Designing a helical minibinder against bacterial phospholipase D

This site on bacterial phospholipase D posed a problem of mixed chemistry. Its helices and loops presented aromatic and aliphatic side chains among charges of both signs and exposed backbone groups. A binder covering such a surface had to bury nonpolar atoms while compensating any polar group that it stripped of water.

Target sequence: MRKLIFALTFAMVMPVMAGQPPEIVVGFSPSTSHDAQNNVLSIINSARHSLDVAAYLFTSKPIAIALLNARQRGVSVRVVADKKANSDRYTAATFLANHHIPVRLDGHYATMHNKFIVADRRSVETGSFNYTISADKHNAENALLIRNAPELAAKYQQEFNRLWNESRPLNHHD

Starting binder, 67 residues: MTESERIDRVVDKLFRIYRRARARLGDDPELADLVFEAREDLVEENPEVKDEDEARRRFVELVREAQ

All structures and outcomes here were computed, and none was measured in an experiment. Each variant was made from the running best, initially the starting binder, and was compared with it.

Variant 1. The model's output for V60R was impaired binding to the target. V60, on binder helix 3, had rested against target D88, and with arginine there the binder could not be placed reliably. An arginine near an aspartate might have formed a salt bridge, but this spot perhaps lacked the room or geometry for so long a side chain. The starting binder remained the running best.

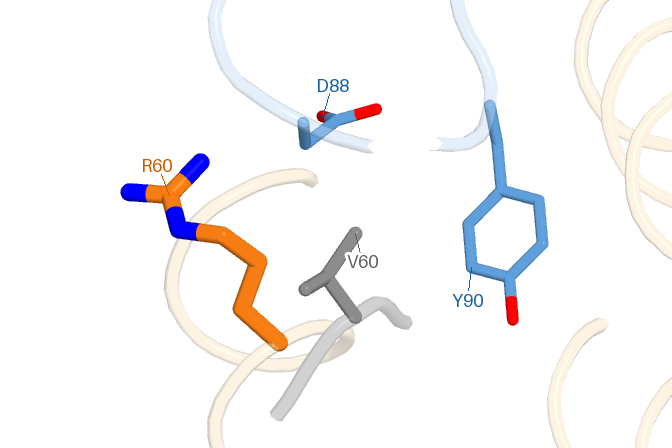
V60R near target D88 and Y90, with the old side chain in gray, the new one in orange and target residues in blue. In every panel, a dashed line is a polar contact in that particular model; some don't hold up in repeat predictions, and the text doesn't count them.

Variant 2. The D53Q variant probably bound the target better, according to the prediction. On binder helix 3, D53 had only grazed target L57, whereas glutamine lay against it. Binder E52 also gained a hydrogen bond to the backbone of target I133. Being one carbon longer and uncharged, glutamine was plausibly a better neighbor for leucine than a carboxylate, which is costly to remove from water. D53Q was carried forward.

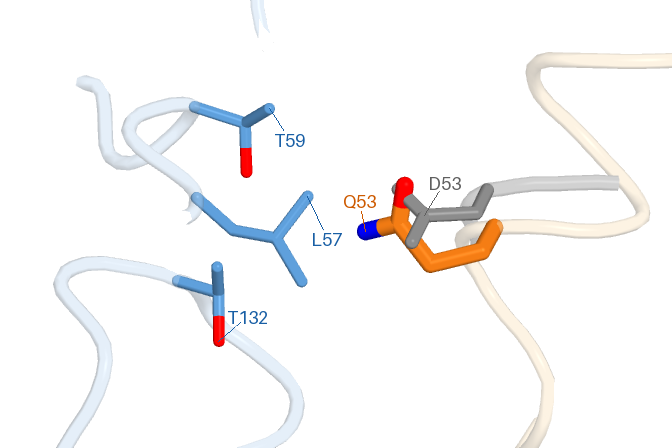
D53Q with target L57, T59 and T132.

Variant 3. The computed reading on D41T with E52N was a large loss in affinity. D41, on binder helix 2, had formed a salt bridge with target K61. E52, on helix 3, had lain against target I133 and S134, hydrogen bonding to their backbones and to the side chains of T59 and S134. The variant had no dependable bound arrangement. Both replacements removed a negative charge, and asparagine may have been too short to maintain the glutamate's network, but their separate costs could not be told apart. Neither was kept.

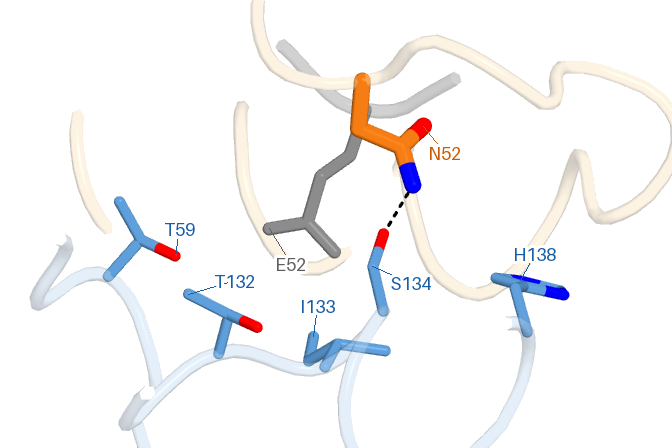
E52N among target T59, I133, S134 and H138.

Variant 4. Following A32W and F36L, the target was predicted to be bound worse than by the running best. On binder helix 2, A32 had touched target R89 and Y90, while F36 had nestled among K61, Y90, T91, A92 and F95. The binder now sat differently, and neither new residue held a consistent contact. Tryptophan may have crowded a close approach, or leucine may have failed to replace the broad face of the ring. Both were dropped.

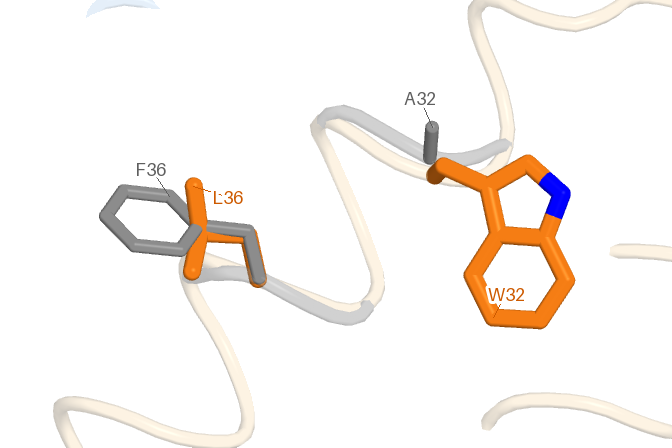
F36L and A32W, with the old binder laid onto the new pose and no target residue near enough to be drawn.

Variant 5. The D33N variant's predicted affinity, compared with that of the running best, was much higher. D33, on binder helix 2, had leaned on target F95 and hydrogen bonded to H99. Asparagine kept the F95 contact but took target N98 as its partner, touching it and forming a hydrogen bond. Nearby, binder F36 gained contact with target T59, and binder E37 with target F95. A neutral amide, able both to donate and to accept hydrogen bonds, likely suited a position beside an aromatic ring and another amide, and may have let the helix settle closer. D33N joined D53Q in the running best.

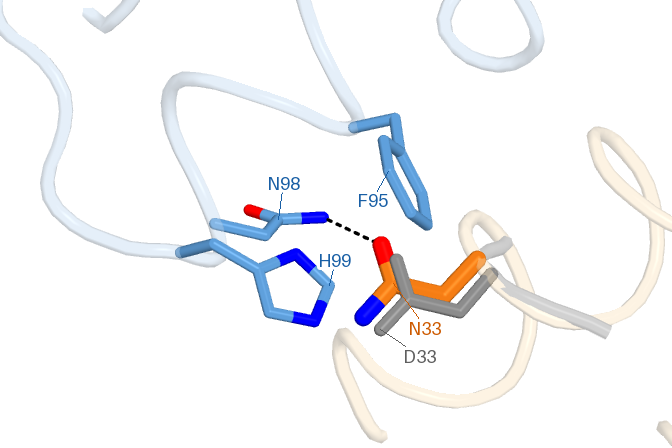
D33N beside target F95, N98 and H99.

Variant 6. For E37F with E40N, the model returned essentially unaltered binding. On binder helix 2, phenylalanine at position 37 gave up the salt bridge to target K61, stayed against K61 and F95, and reached I65. Binder E40 had lain against target T59 and K61; asparagine hydrogen bonded to both backbones and touched K61 and I133. Binder N33 lost its close packing with target N98. Gains and losses may have cancelled, which suggested that the salt bridge from position 37 could be traded away. The running best stayed as it was.

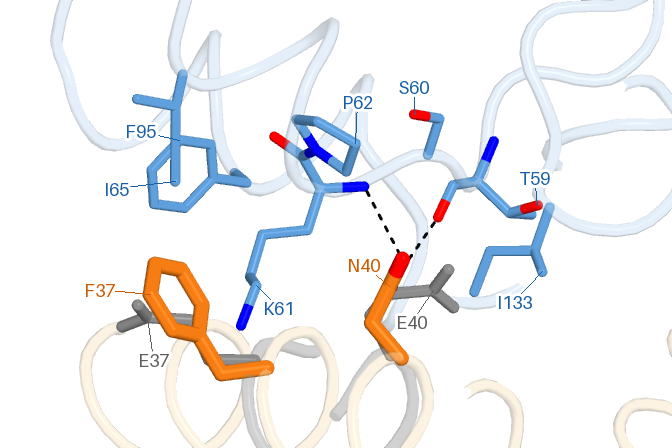
E40N and E37F with target T59, K61, I65, F95 and I133.

Variant 7. The variant carrying F36I and Q53N was expected to bind the target far worse. Binder F36 had occupied a hollow lined by target T59, K61, A64, Y90, T91, A92 and F95, and binder Q53 had met target L57. No trustworthy complex emerged after the replacements. Isoleucine, branched close to the backbone, probably filled the hollow poorly, and asparagine may have fallen short of L57, although neither effect was isolated. The pair was discarded.

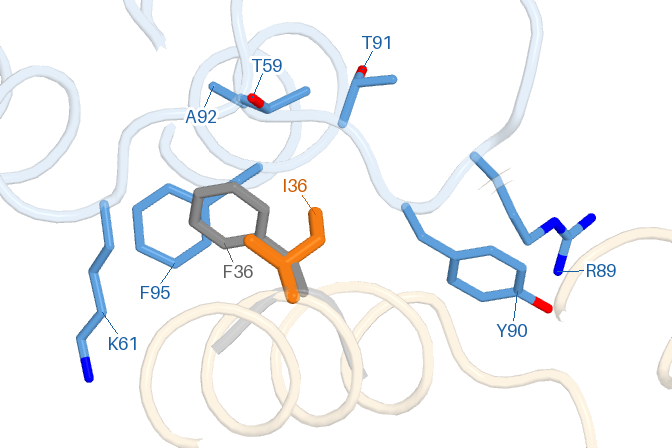
F36I, laid onto the earlier design's pose, among target T59, K61, Y90, A92 and F95.

Variant 8. The prediction for A32L with F36I read as a steep loss in affinity. Binder A32 had sat against target R89 and Y90, next to the hollow holding binder F36, and the model could not settle on a placement for the variant. Isoleucine at position 36 had now appeared in two large losses, which pointed toward a need for the ring. Still, the extra bulk at position 32 could have contributed here. Neither replacement was retained.

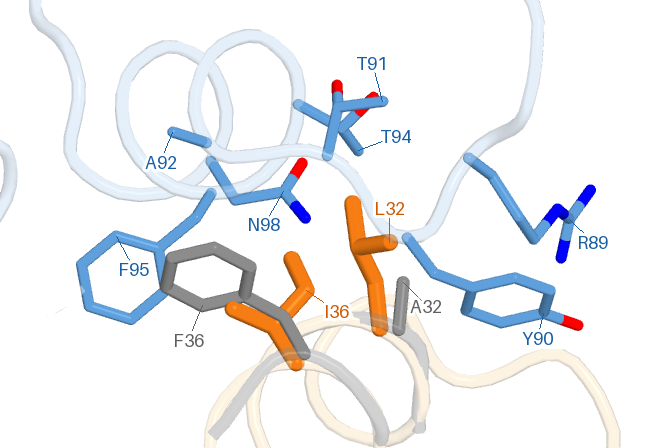
F36I and A32L, laid onto the earlier design's pose, near target R89, Y90, A92 and F95.

Variant 9. After R56K, the modelled hold on the target was weaker than that of the running best. R56, on binder helix 3, had touched target T59, hydrogen bonded to the backbone of A85 and formed a salt bridge with D88. Lysine preserved both polar interactions but lost T59, and the backbone hydrogen bond from binder V49 to target H138 also disappeared. Positive charge alone seemed insufficient, perhaps because arginine's flat guanidinium group offered a surface that lysine lacked. Arginine stayed.

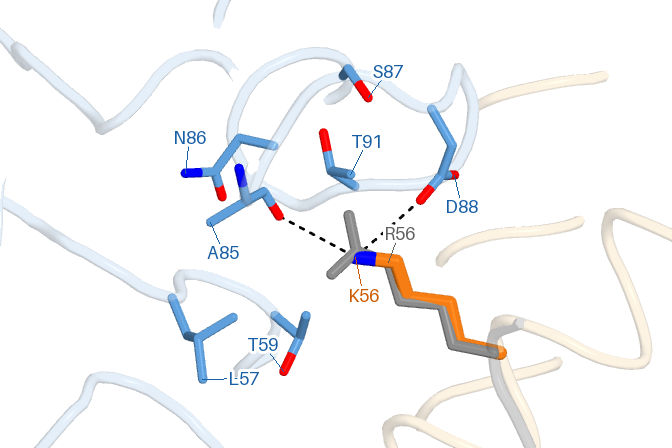
R56K with target T59, A85 and D88.

Variant 10. The F59V variant's computed affinity was far lower than that of the running best. F59, on binder helix 3, had pressed against target Y90, and with valine the binder found no reliable seat. Binder A32, V35 and F36 also met this tyrosine, so the smaller side chain probably left a gap in a shared nonpolar cradle. It may also have loosened the packing between the binder's own helices. Phenylalanine was retained.

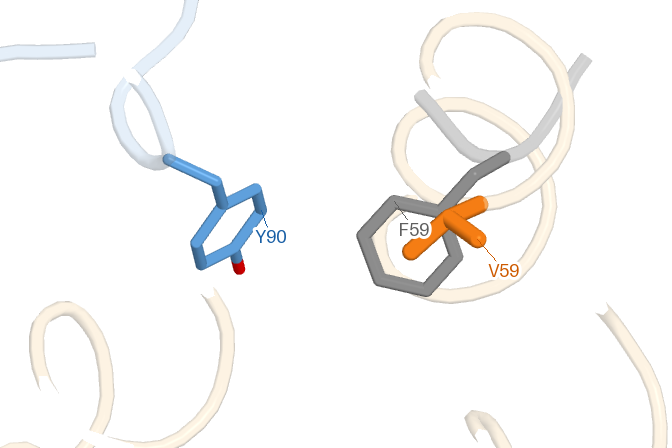
F59V beside target Y90.

Variant 11. With K50E and Q53D, the model reported impaired binding. K50, in the binder loop before helix 3, had rested on target H138, whereas glutamate only brushed H138 and S134. The return to aspartate at position 53 again left target L57 scarcely contacted. Binder E52 lost its hydrogen bond to target T59, and binder R56 lost its links to target A85 and D88. Reversing D53Q plausibly explained at least part of the decline, so the cost of K50E itself remained uncertain. Both were set aside.

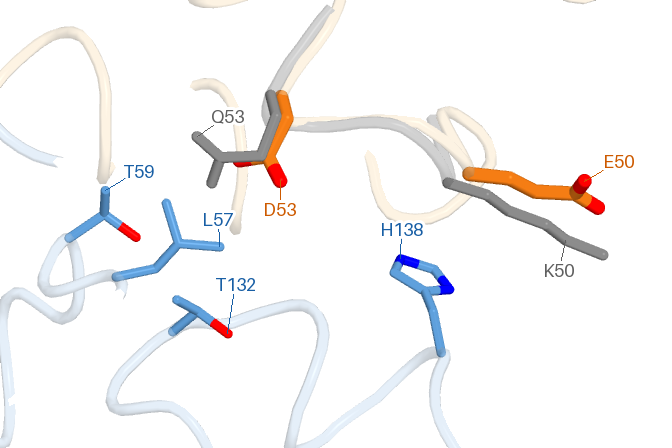
K50E and Q53D with target L57, T59, T132 and H138.

Variant 12. The N33F and K50T variant bound the target far worse in the prediction. Binder N33 had contacted target F95 and hydrogen bonded to N98, while binder K50 had met target H138. The new complex was too uncertain for its contacts to be read. Phenylalanine could not supply the amide's hydrogen bond and may have been too large, while threonine offered less reach than lysine. Either could have been responsible, and neither was carried forward.

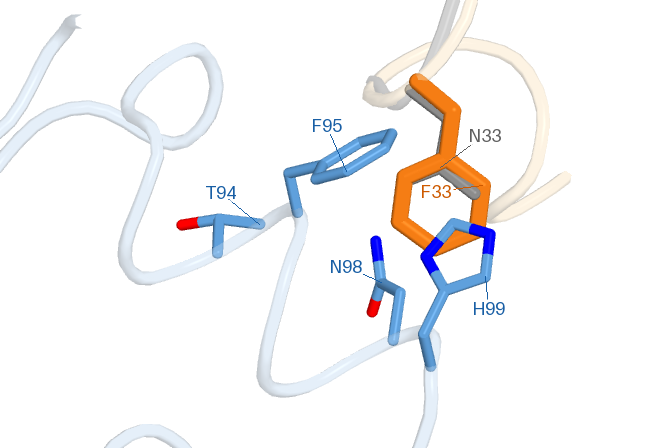
N33F, laid onto the earlier design's pose, near target T94, F95, N98 and H99.

Variant 13. The reading on R56L was a large predicted loss in affinity. Leucine still touched target D88 but could provide neither the salt bridge nor the hydrogen bond to the A85 backbone, and the T59 contact went too. Binder K50 gained a backbone hydrogen bond to target S134, while binder E52 no longer packed against that residue. Since lysine had kept the polar links and cost less, those links appeared to be an important part of arginine's contribution. The running best was unchanged.

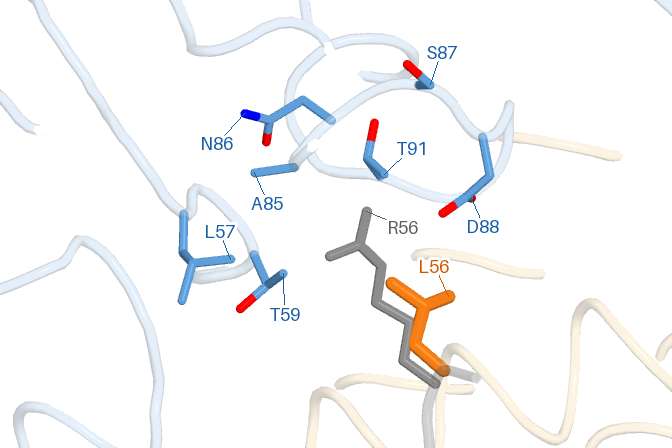
R56L near target T59, A85 and D88.

Variant 14. Following F36Y and E37L, the target was expected to be bound better than by the running best. Tyrosine kept the ring's contacts with target T59, Y90, T91, A92 and F95. It no longer packed against K61 or A64, but it hydrogen bonded to the backbone of T59, S60 and K61. Leucine at binder position 37 surrendered the salt bridge while staying against target K61 and F95. The hydroxyl likely satisfied backbone groups at the edge of the hollow, and leucine may have suited the aromatic ring and the lysine's hydrocarbon stem. The gain belonged to the pair, and both were carried forward.

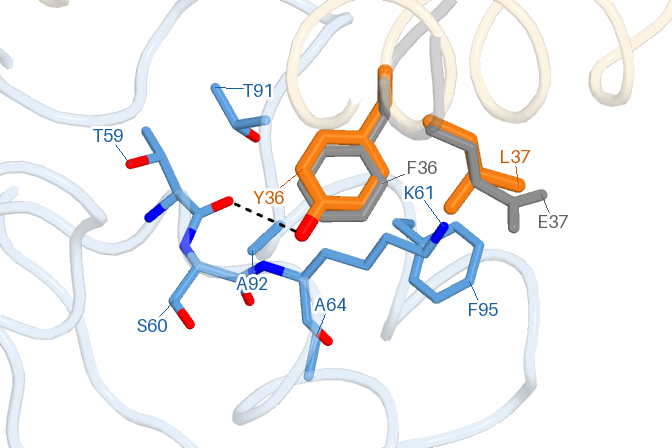
F36Y and E37L with target T59, S60, K61, A92 and F95.

Variant 15. With P29T and Q53Y, the modelled affinity was lower than that of the running best. P29, early in binder helix 2, had only skimmed target R89 and N98, and threonine made fuller contact with N98. Tyrosine at position 53, however, lost glutamine's contact with target L57 and found no stable partner. Elsewhere, binder D27 gained a salt bridge and D28 a backbone hydrogen bond to target R89, and binder R39 came to rest on target Y90. The added contacts did not explain the decline; a poor fit of tyrosine or the loss of proline's rigidity may have outweighed them. Neither replacement was kept.

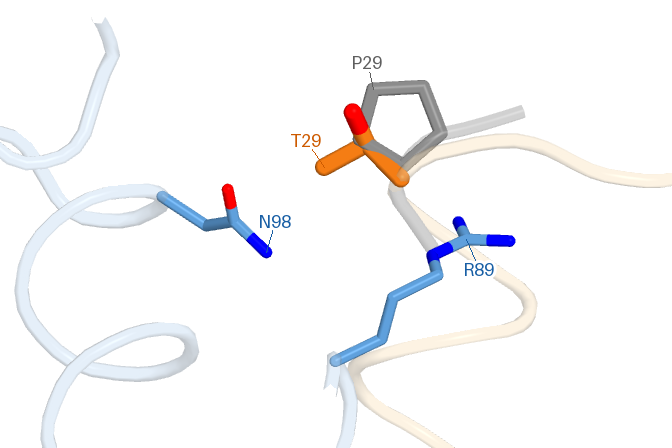
P29T beside target R89 and N98.

The best design overall was variant 14, which carried D33N, F36Y, L at position 37 (E37L) and D53Q. It was predicted to bind far better than the starting binder, and its interface was modelled with confidence.

Final sequence: MTESERIDRVVDKLFRIYRRARARLGDDPELANLVYLAREDLVEENPEVKDEQEARRRFVELVREAQ

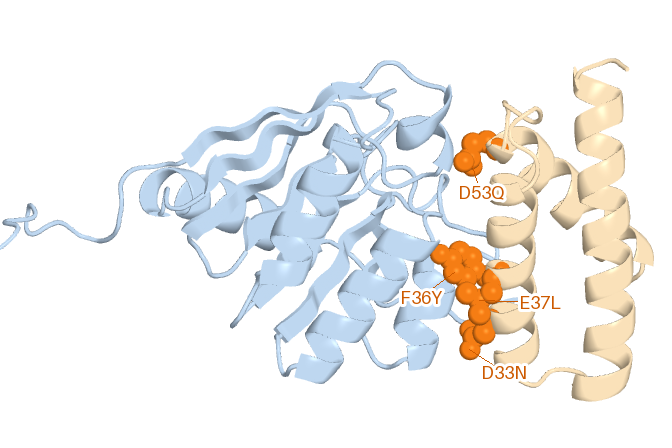
The whole final complex, with the target in pale blue, the binder in pale orange and the side chains that differ from the start as orange spheres.

On binder helix 2, the predictions favored an aromatic ring at position 36, in the hollow beside target Y90 and F95. The best form was tyrosine, which also reached the target backbone, paired with leucine at 37. Neutral amides did better than aspartate next to nonpolar target residues: asparagine at 33 by F95 and N98, and glutamine at 53 by L57. On helix 3, the predictions also favored phenylalanine at 59 against target Y90, arginine at 56 for target D88 and the A85 backbone, and compact valine over arginine at 60.

The clearest things to avoid were shrinking binder F59 and exchanging R56 for lysine or, especially, leucine. Paired replacements gave less certain warnings against an aliphatic residue at 36, bulk at 32, 33 or 53, and removing both the D41 salt bridge to target K61 and the E52 hydrogen bonds around target S134. Overall, the predictions favored a binder that met the target's aromatic residues with rings of its own and surrounded them with polar groups of suitable length and charge.